# Substitutions in an antibody Fv against an ascovirus MBL fold hydrolase

The target was an MBL fold hydrolase from an unclassified Ascovirus, possibly a single domain of it: MTTPIVNNDKYPMREISIDYGVDGNFTIYNLDPNNKVLKFVGVFKGARAEEMVKYNVRQVSSGVYMIWWYECRTSNIVHHVENFNTNTVYSTIFDRVNSIMYATKGNITNKILL

The starting Fv, numbered sequentially along each chain, was: VH: EVQLVESGPGLVKPSETLSLTCTVSRFSINNDYWTWIRQPPGKGLEWIGGIYVGLGTFYSSWAKSRVTISVDTSKNQFSLKLSSVTAADTAVYYCARRGLGIYGSPSGIDLWGQGTLVTVSS VL: DIQMTQSPSSLSASVGDRVTITCQSIKSDRHLRVGWYQQKPGKAPKLLIYEASKLQSGVPSRFSGSGSGTDFTLTISSLQPEDFATYYCAGDNLATEQLTFGQGTKVEIK

The predicted pose of the binder on its target:
Amino acid sequence: MTTPIVNNDKYPMREISIDYGVDGNFTIYNLDPNNKVLKFVGVFKGARAEEMVKYNVRQVSSGVYMIWWYECRTSNIVHHVENFNTNTVYSTIFDRVNSIMYATKGNITNKILL
Amino acid sequence: EVQLVESGPGLVKPSETLSLTCTVSRFSINNDYWTWIRQPPGKGLEWIGGIYVGLGTFYSSWAKSRVTISVDTSKNQFSLKLSSVTAADTAVYYCARRGLGIYGSPSGIDLWGQGTLVTVSS
Amino acid sequence: DIQMTQSPSSLSASVGDRVTITCQSIKSDRHLRVGWYQQKPGKAPKLLIYEASKLQSGVPSRFSGSGSGTDFTLTISSLQPEDFATYYCAGDNLATEQLTFGQGTKVEIK
């Protein structure tokens, strides 16, 4: 029997923008920090994407956060490791419809504290 | 075709609660953003608030203290309650969908109910 | 909250005229998306333009939108009899989920 990982950490940003280069760019809005609701708006591989999701967050070290969510409209599972010390993001996206996993690196180009 | 139909009492007494239900047909309310908008007679449109089903509710600043928006997924309905009404709350009330602009869908209010007049009077 | 100011409040025009309606937000806001809506008496509003300039499916090409920053414009290139209506802009703030309509512009037959 395994103990589930329960995360009560607080995501530190009200808003971040991430540049993935040729793969696209996104802005993430922390709409409800208490209930852990975010919205992202951007472009990934040429396609516009916008969705509101319930997120999970865990601080893994000073200035470094894991944040992840499920996207009901696309069935994607998205996991970020966000390092606010280096302004870098490592993202994995599991596209469940097509059974394809993407991994990419982005740079944080804007961040606004709560 | 997708239809949104408002239902509820057309007459509400002052100080009571205005209660409306929007029934959505031929389209699931799940994973979508649904909203209420009102229009006092002879006046402009006023956004009340909305609900993204399963995620959260959002209200205009004037509505936060008096309005509750809720959903019943088993009936494919979402609802508006506006407490402590006065004559100023007399309006046509619309339910609508607030599109998010995904996969070629427009961002904006792209589906509207026909509206229902609610009069606040003794 | 967003504040959107439309101009003019009303206008009279003839069939075939070019009609221009403007909408201004009080602040420049990179999170603002603007839509345009048409409403005929006794009817629900209808989306015409979204994201400032994108034409909604089924809307005639005589309707167009433009603008950025604080200033946005709806243009009807050649007014038709069915275009006599009230027009509203709406500002949608991506960061707050707030939505605000302008006061409306009534387009009447001359």

Every structure and outcome here came from prediction, with no affinity measured.

## 1. Heavy-chain p.Tyr33Lys and p.Leu55Phe

Heavy-chain Tyr33 in CDR-H1 grazed target Met52, while Leu55 in CDR-H2 lay against target Met52, Val53 and Lys54. In silico, this mutant's affinity fell far below that of the starting design, which remained the incumbent. No reliable pose emerged. A charge beside the methionine or a bulkier ring against the strand could have been responsible.

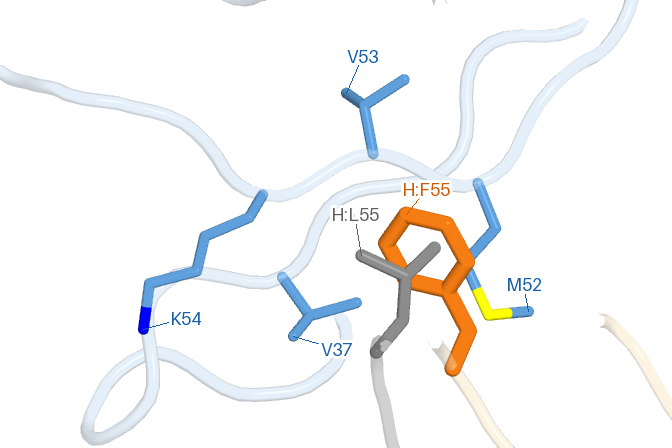
Heavy-chain p.Leu55Phe beside target Val37, Met52, Val53 and Lys54, with the old side chain gray, the new one orange and the target blue. The close-ups each come from a single predicted structure, whose polar contacts are dashed; some don't hold up in repeat predictions, and the text doesn't count them.

## 2. Heavy-chain p.Tyr52Gln and light-chain p.Leu94Trp

Heavy-chain Tyr52 rested on target Met52 and hydrogen-bonded to target Arg73. Light-chain Leu94 in CDR-L3 leaned on target Tyr29 and made a backbone hydrogen bond with Lys39. The pair seemed to leave predicted affinity much lower and was dropped. The complex could not be modelled with confidence, and lost aromatic packing or added bulk were both plausible causes.

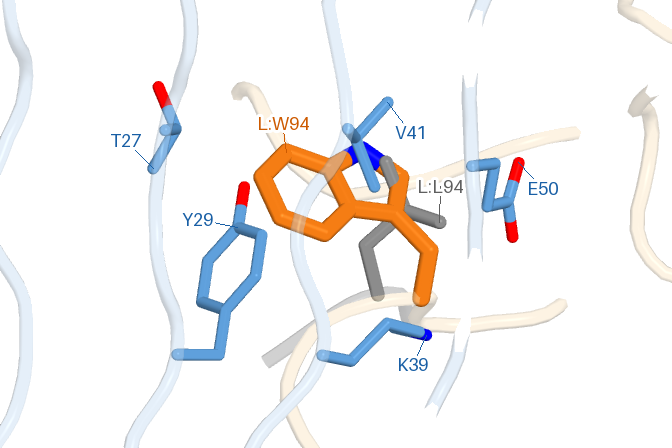
Light-chain p.Leu94Trp, laid onto the earlier pose, near target Tyr29, Lys39 and Val41.

## 3. Light-chain p.Leu94Trp

The same tryptophan now stood alone, replacing the light-chain leucine next to target Tyr29 and Lys39. It appeared to compromise modelled binding severely and was discarded. Again there was no dependable pose, perhaps because an indole was too large for the site. This sufficed to explain the previous mutant, leaving the effect of heavy-chain p.Tyr52Gln unknown.

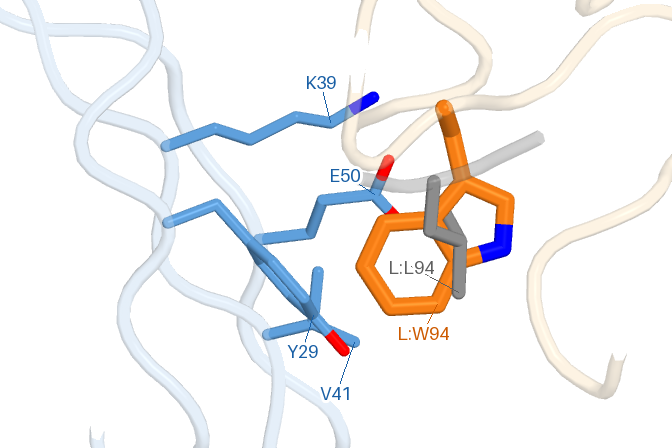
Light-chain p.Leu94Trp with target Tyr29, Lys39, Val41 and Glu50.

## 4. Heavy-chain p.Ser105Asp and light-chain p.His31Asn

Heavy-chain Ser105 in CDR-H3 had no lasting target contact. Light-chain His31 in CDR-L1 hydrogen-bonded to target Glu15 and sat against Tyr29. Incorporating both substitutions boosted predicted affinity, and this mutant became the incumbent.

Light-chain Asn31 kept the histidine's contacts and added a hydrogen bond to target Tyr29, although light-chain Glu97 slipped off target Met52. The compact amide may have suited these polar partners better. Heavy-chain Asp105 found no steady partner in this model, but its contribution could not be separated.

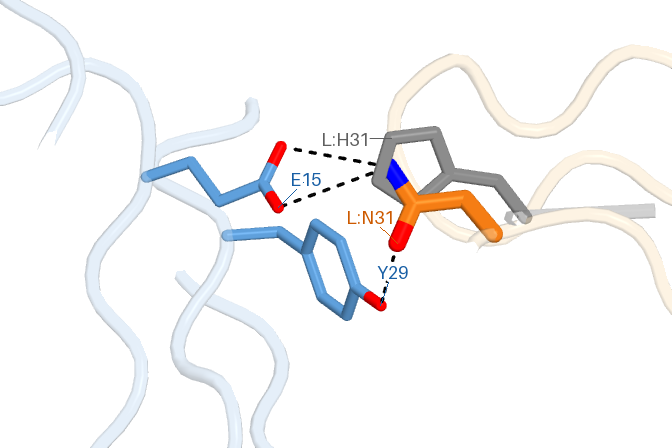
Light-chain p.His31Asn with target Glu15 and Tyr29.

## 5. Light-chain p.Asn31His, p.Ser53Asp and p.Gln98Leu

This mutant restored histidine where light-chain Asn31 bonded to target Glu15 and Tyr29, and also changed Ser53 and Gln98, neither in regular contact with the target. The result was a decline in computed binding, so the incumbent stood. The pose was uncertain. A preference for asparagine would fit, but the other substitutions could also have done the damage.

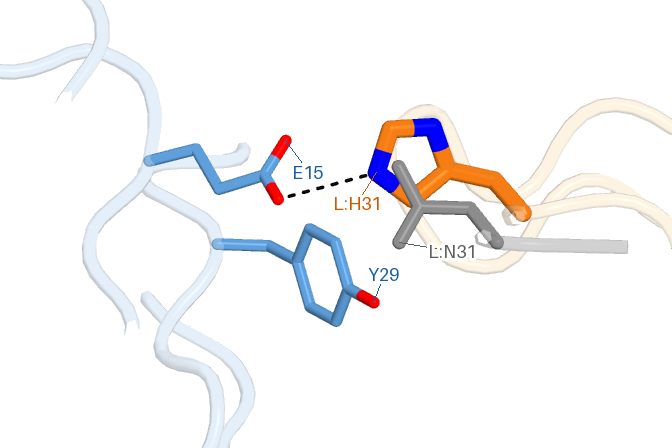
Light-chain p.Asn31His with target Glu15 and Tyr29.

## 6. Heavy-chain p.Leu55Pro and p.Phe58Ile

Heavy-chain Leu55 covered target Met52 through Lys54, and Phe58 pressed on target Leu31 and Met52. Simulated affinity dropped steeply relative to the incumbent, and neither substitution was kept. No convincing complex formed. Proline may have distorted CDR-H2, and isoleucine offered less surface than the ring to this hydrophobic patch.

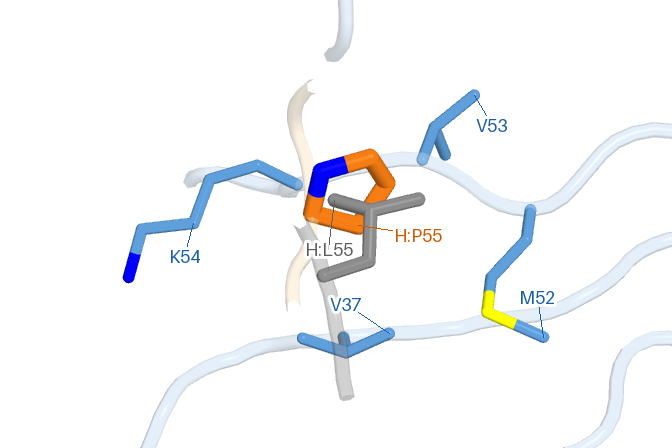
Heavy-chain p.Leu55Pro beside target Val37, Met52, Val53 and Lys54.

## 7. Heavy-chain p.Gly56Met

Heavy-chain Gly56 in CDR-H2 had no side chain and no persistent target contact. Methionine seemed to leave predicted affinity higher, and it was carried forward.

The new side chain reached target Leu31, Asp32, Val37 and Met52. A flexible, nonpolar chain probably filled unused space over these strands. That evidently outweighed the heavy-chain contacts lost: Leu55 with target Lys54, Phe58 with Leu31, and Ile102 with Glu50.

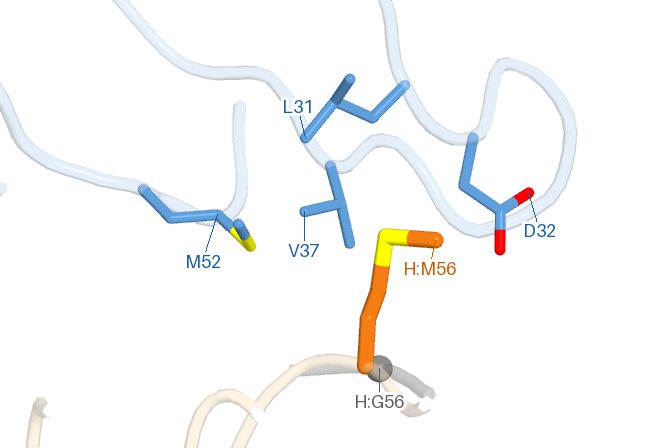
Heavy-chain p.Gly56Met with target Leu31, Asp32, Val37 and Met52.

## 8. Heavy-chain p.Ile102Leu

Heavy-chain Ile102 in CDR-H3 touched target Ala49 and Arg73. Swapping it for its isomer appeared neutral for modelled binding, and the incumbent was retained. Leucine kept both contacts and added target Thr74, while light-chain Lys54 came near the similarly charged target Arg48. Either aliphatic shape apparently served here.

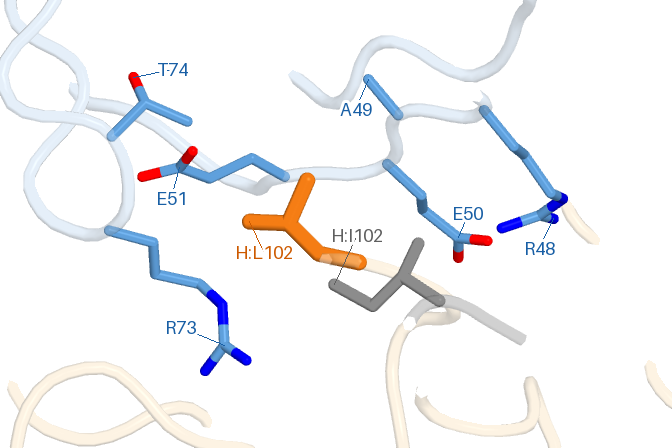
Heavy-chain p.Ile102Leu with target Ala49, Arg73 and Thr74.

## 9. Heavy-chain p.Gly99Ala, p.Ile102Leu and p.Tyr103Leu

Within CDR-H3, Gly99 made no consistent target contact, Ile102 met target Ala49 and Arg73, and Tyr103 only brushed Arg73. Incorporating all three substitutions raised computed affinity, giving a new incumbent.

Heavy-chain Leu102 contacted target Ala49, Glu51, Arg73 and Thr74, while Ala99 stayed clear and Leu103 remained marginal. Elsewhere in the heavy chain, Tyr33 settled on target Met52, Tyr52 hydrogen-bonded to Glu51 and Leu55 regained Lys54, though Asn31 lost its backbone bond with Arg73. Since p.Ile102Leu alone had been neutral, the gain probably required at least one companion, perhaps through reshaping the loop.

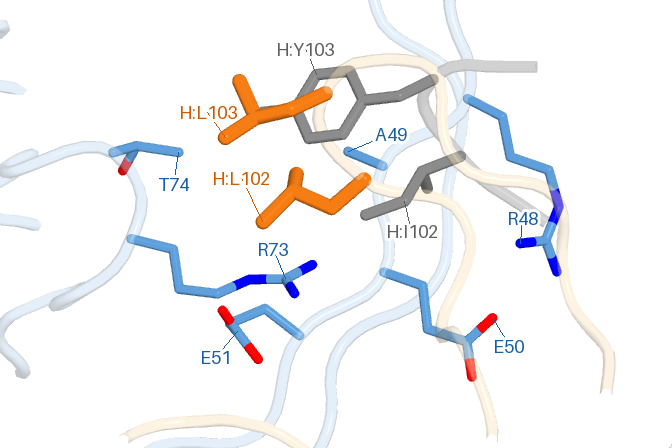
Heavy-chain p.Ile102Leu and p.Tyr103Leu with target Arg48 through Glu51, Arg73 and Thr74.

## 10. Heavy-chain p.Gly104Asn and p.Ile109Leu

Neither Gly104 nor Ile109 in CDR-H3 had steadily engaged the target. Together the substitutions brought an improvement in predicted binding, and both joined the incumbent.

Heavy-chain Asn104 merely skimmed target Arg48, and Leu109 stayed away. However, heavy-chain Gly101 gained a backbone hydrogen bond with target Glu50, and Leu103 paired main chain to main chain with Arg48. Light-chain Arg33 also moved away from that arginine, while heavy-chain Tyr52 and Leu102 released target Glu51. The benefit looked indirect, with the loop better seated along the strand, and could not be assigned to either substitution.

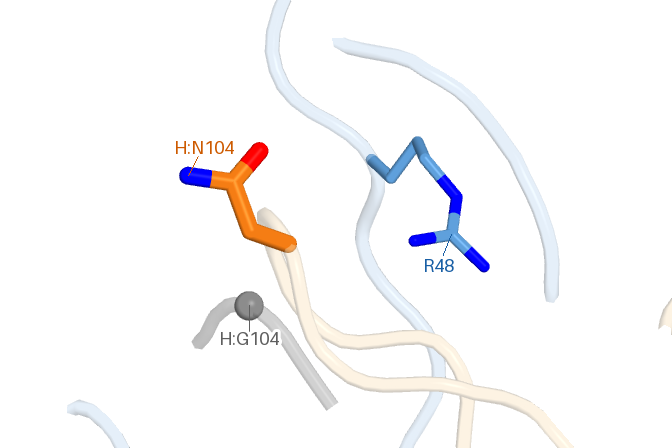
Heavy-chain p.Gly104Asn near target Arg48.

## 11. Light-chain p.Ala95His

Light-chain Ala95 in CDR-L3 sat against target Tyr29. In silico, the histidine mutant's affinity declined, so alanine stayed.

Histidine retained Tyr29, reached target Arg14 and hydrogen-bonded to Glu15. Heavy-chain Tyr52 and light-chain Leu94 also recovered their bonds to target Glu51 and Lys39, respectively. These added contacts did not explain the decline, though partly burying a polar ring may have carried a cost.

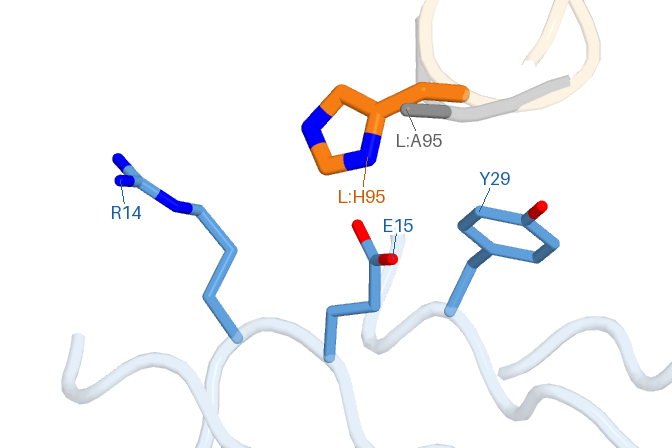
Light-chain p.Ala95His with target Arg14, Glu15 and Tyr29.

## 12. Heavy-chain p.Leu55Arg and p.Leu102Pro, with light-chain p.Glu97Asp

Heavy-chain Leu55 now lay on target Val37 and Met52 through Lys54, and Leu102 on Arg73 and Thr74. Light-chain Glu97 touched target Leu31 and formed a salt bridge with Lys39. The combination left expected affinity far lower and was set aside.

No trustworthy pose was found. Arginine put charge on a largely nonpolar patch near a lysine, proline constrained CDR-H3, and aspartate shortened the reach for the salt bridge. Any of these could have mattered.

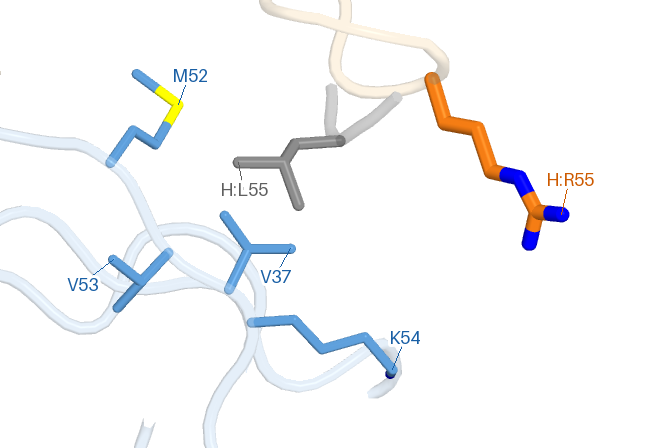
Heavy-chain p.Leu55Arg, laid onto the earlier pose, beside target Val37, Met52, Val53 and Lys54.

## 13. Heavy-chain p.Leu55Ile and p.Leu100Trp

Heavy-chain Leu55 occupied the same patch, and Leu100 in CDR-H3 rested against target Glu50. These substitutions appeared to weaken modelled binding greatly, and the incumbent held.

Heavy-chain Ile55 missed target Lys54, while Trp100 touched Glu50 and Glu51. Light-chain Leu94 regained its bond to target Lys39, but heavy-chain Met56 lost target Leu31, Leu102 lost Thr74, and Gly101 lost its bond with Glu50. Added bulk or altered branching may have unseated the loops.

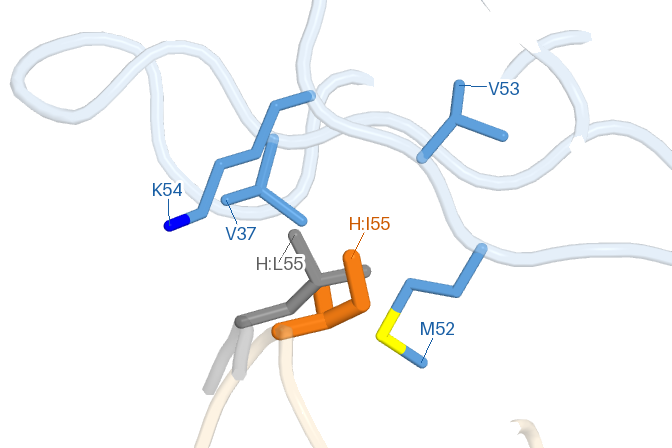
Heavy-chain p.Leu55Ile beside target Val37, Met52, Val53 and Lys54.

## 14. Heavy-chain p.Leu100Glu

Here only heavy-chain Leu100, the neighbour of target Glu50, was replaced. Incorporating glutamate sharply reduced predicted affinity, and leucine was kept.

Glu100 formed a salt bridge with target Arg73 but remained against Glu50, bringing two acids together. Heavy-chain Tyr33 also lost target Met52, and Leu102 lost Thr74. Repulsion and poorer packing probably outweighed the new ion pair.

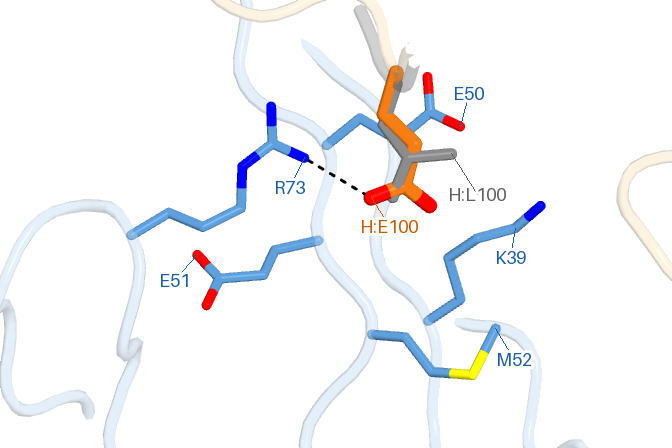
Heavy-chain p.Leu100Glu with target Glu50, Met52 and Arg73.

## The final design and the target's preferences

Mutant 10 was the best overall, with a confidently modelled interface and predicted binding far above the start. It carried heavy-chain p.Gly56Met, p.Gly99Ala, p.Ile102Leu, p.Tyr103Leu, p.Gly104Asn, p.Ser105Asp and p.Ile109Leu, plus light-chain p.His31Asn.

Final sequence: VH: EVQLVESGPGLVKPSETLSLTCTVSRFSINNDYWTWIRQPPGKGLEWIGGIYVGLMTFYSSWAKSRVTISVDTSKNQFSLKLSSVTAADTAVYYCARRALGLLNDPSGLDLWGQGTLVTVSS VL: DIQMTQSPSSLSASVGDRVTITCQSIKSDRNLRVGWYQQKPGKAPKLLIYEASKLQSGVPSRFSGSGSGTDFTLTISSLQPEDFATYYCAGDNLATEQLTFGQGTKVEIK

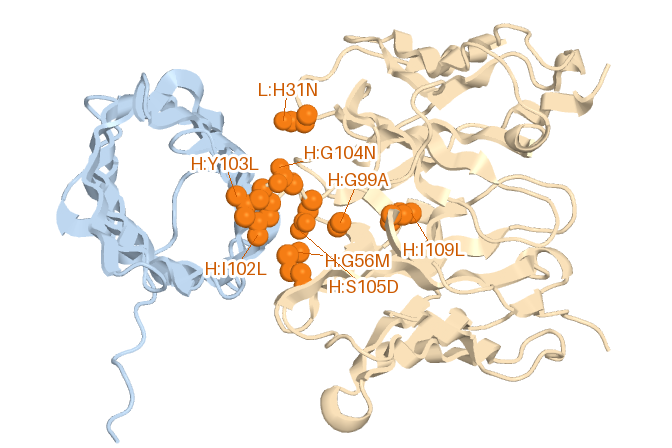
The final complex, with the target pale blue, the binder pale orange and side chains that differ from the start as orange spheres.

The predictions favored nonpolar cover for target Leu31, Val37 and Met52, supplied by heavy-chain Leu55 and Met56 with aromatics at 33, 52 and 58. In CDR-H3 they favored leucine at 100, an aliphatic residue at 102, and backbone hydrogen bonds with target Arg48 and Glu50. Around target Tyr29, they favored light-chain Asn31, Leu94 and a small residue at 95.

Complementary charges completed the modelled interface. Heavy-chain Asp32 and, in the final model, Asp105 paired with target Arg73. Light-chain Arg30, Arg33, Glu51 and Glu97 paired with target Glu15, Glu50, Arg48 and Lys39, respectively.

The predictions argued against tryptophan at light-chain 94, histidine at light-chain 95 and an acid at heavy-chain 100. Every mutant that replaced heavy-chain Leu55 also fared badly, although none changed it alone.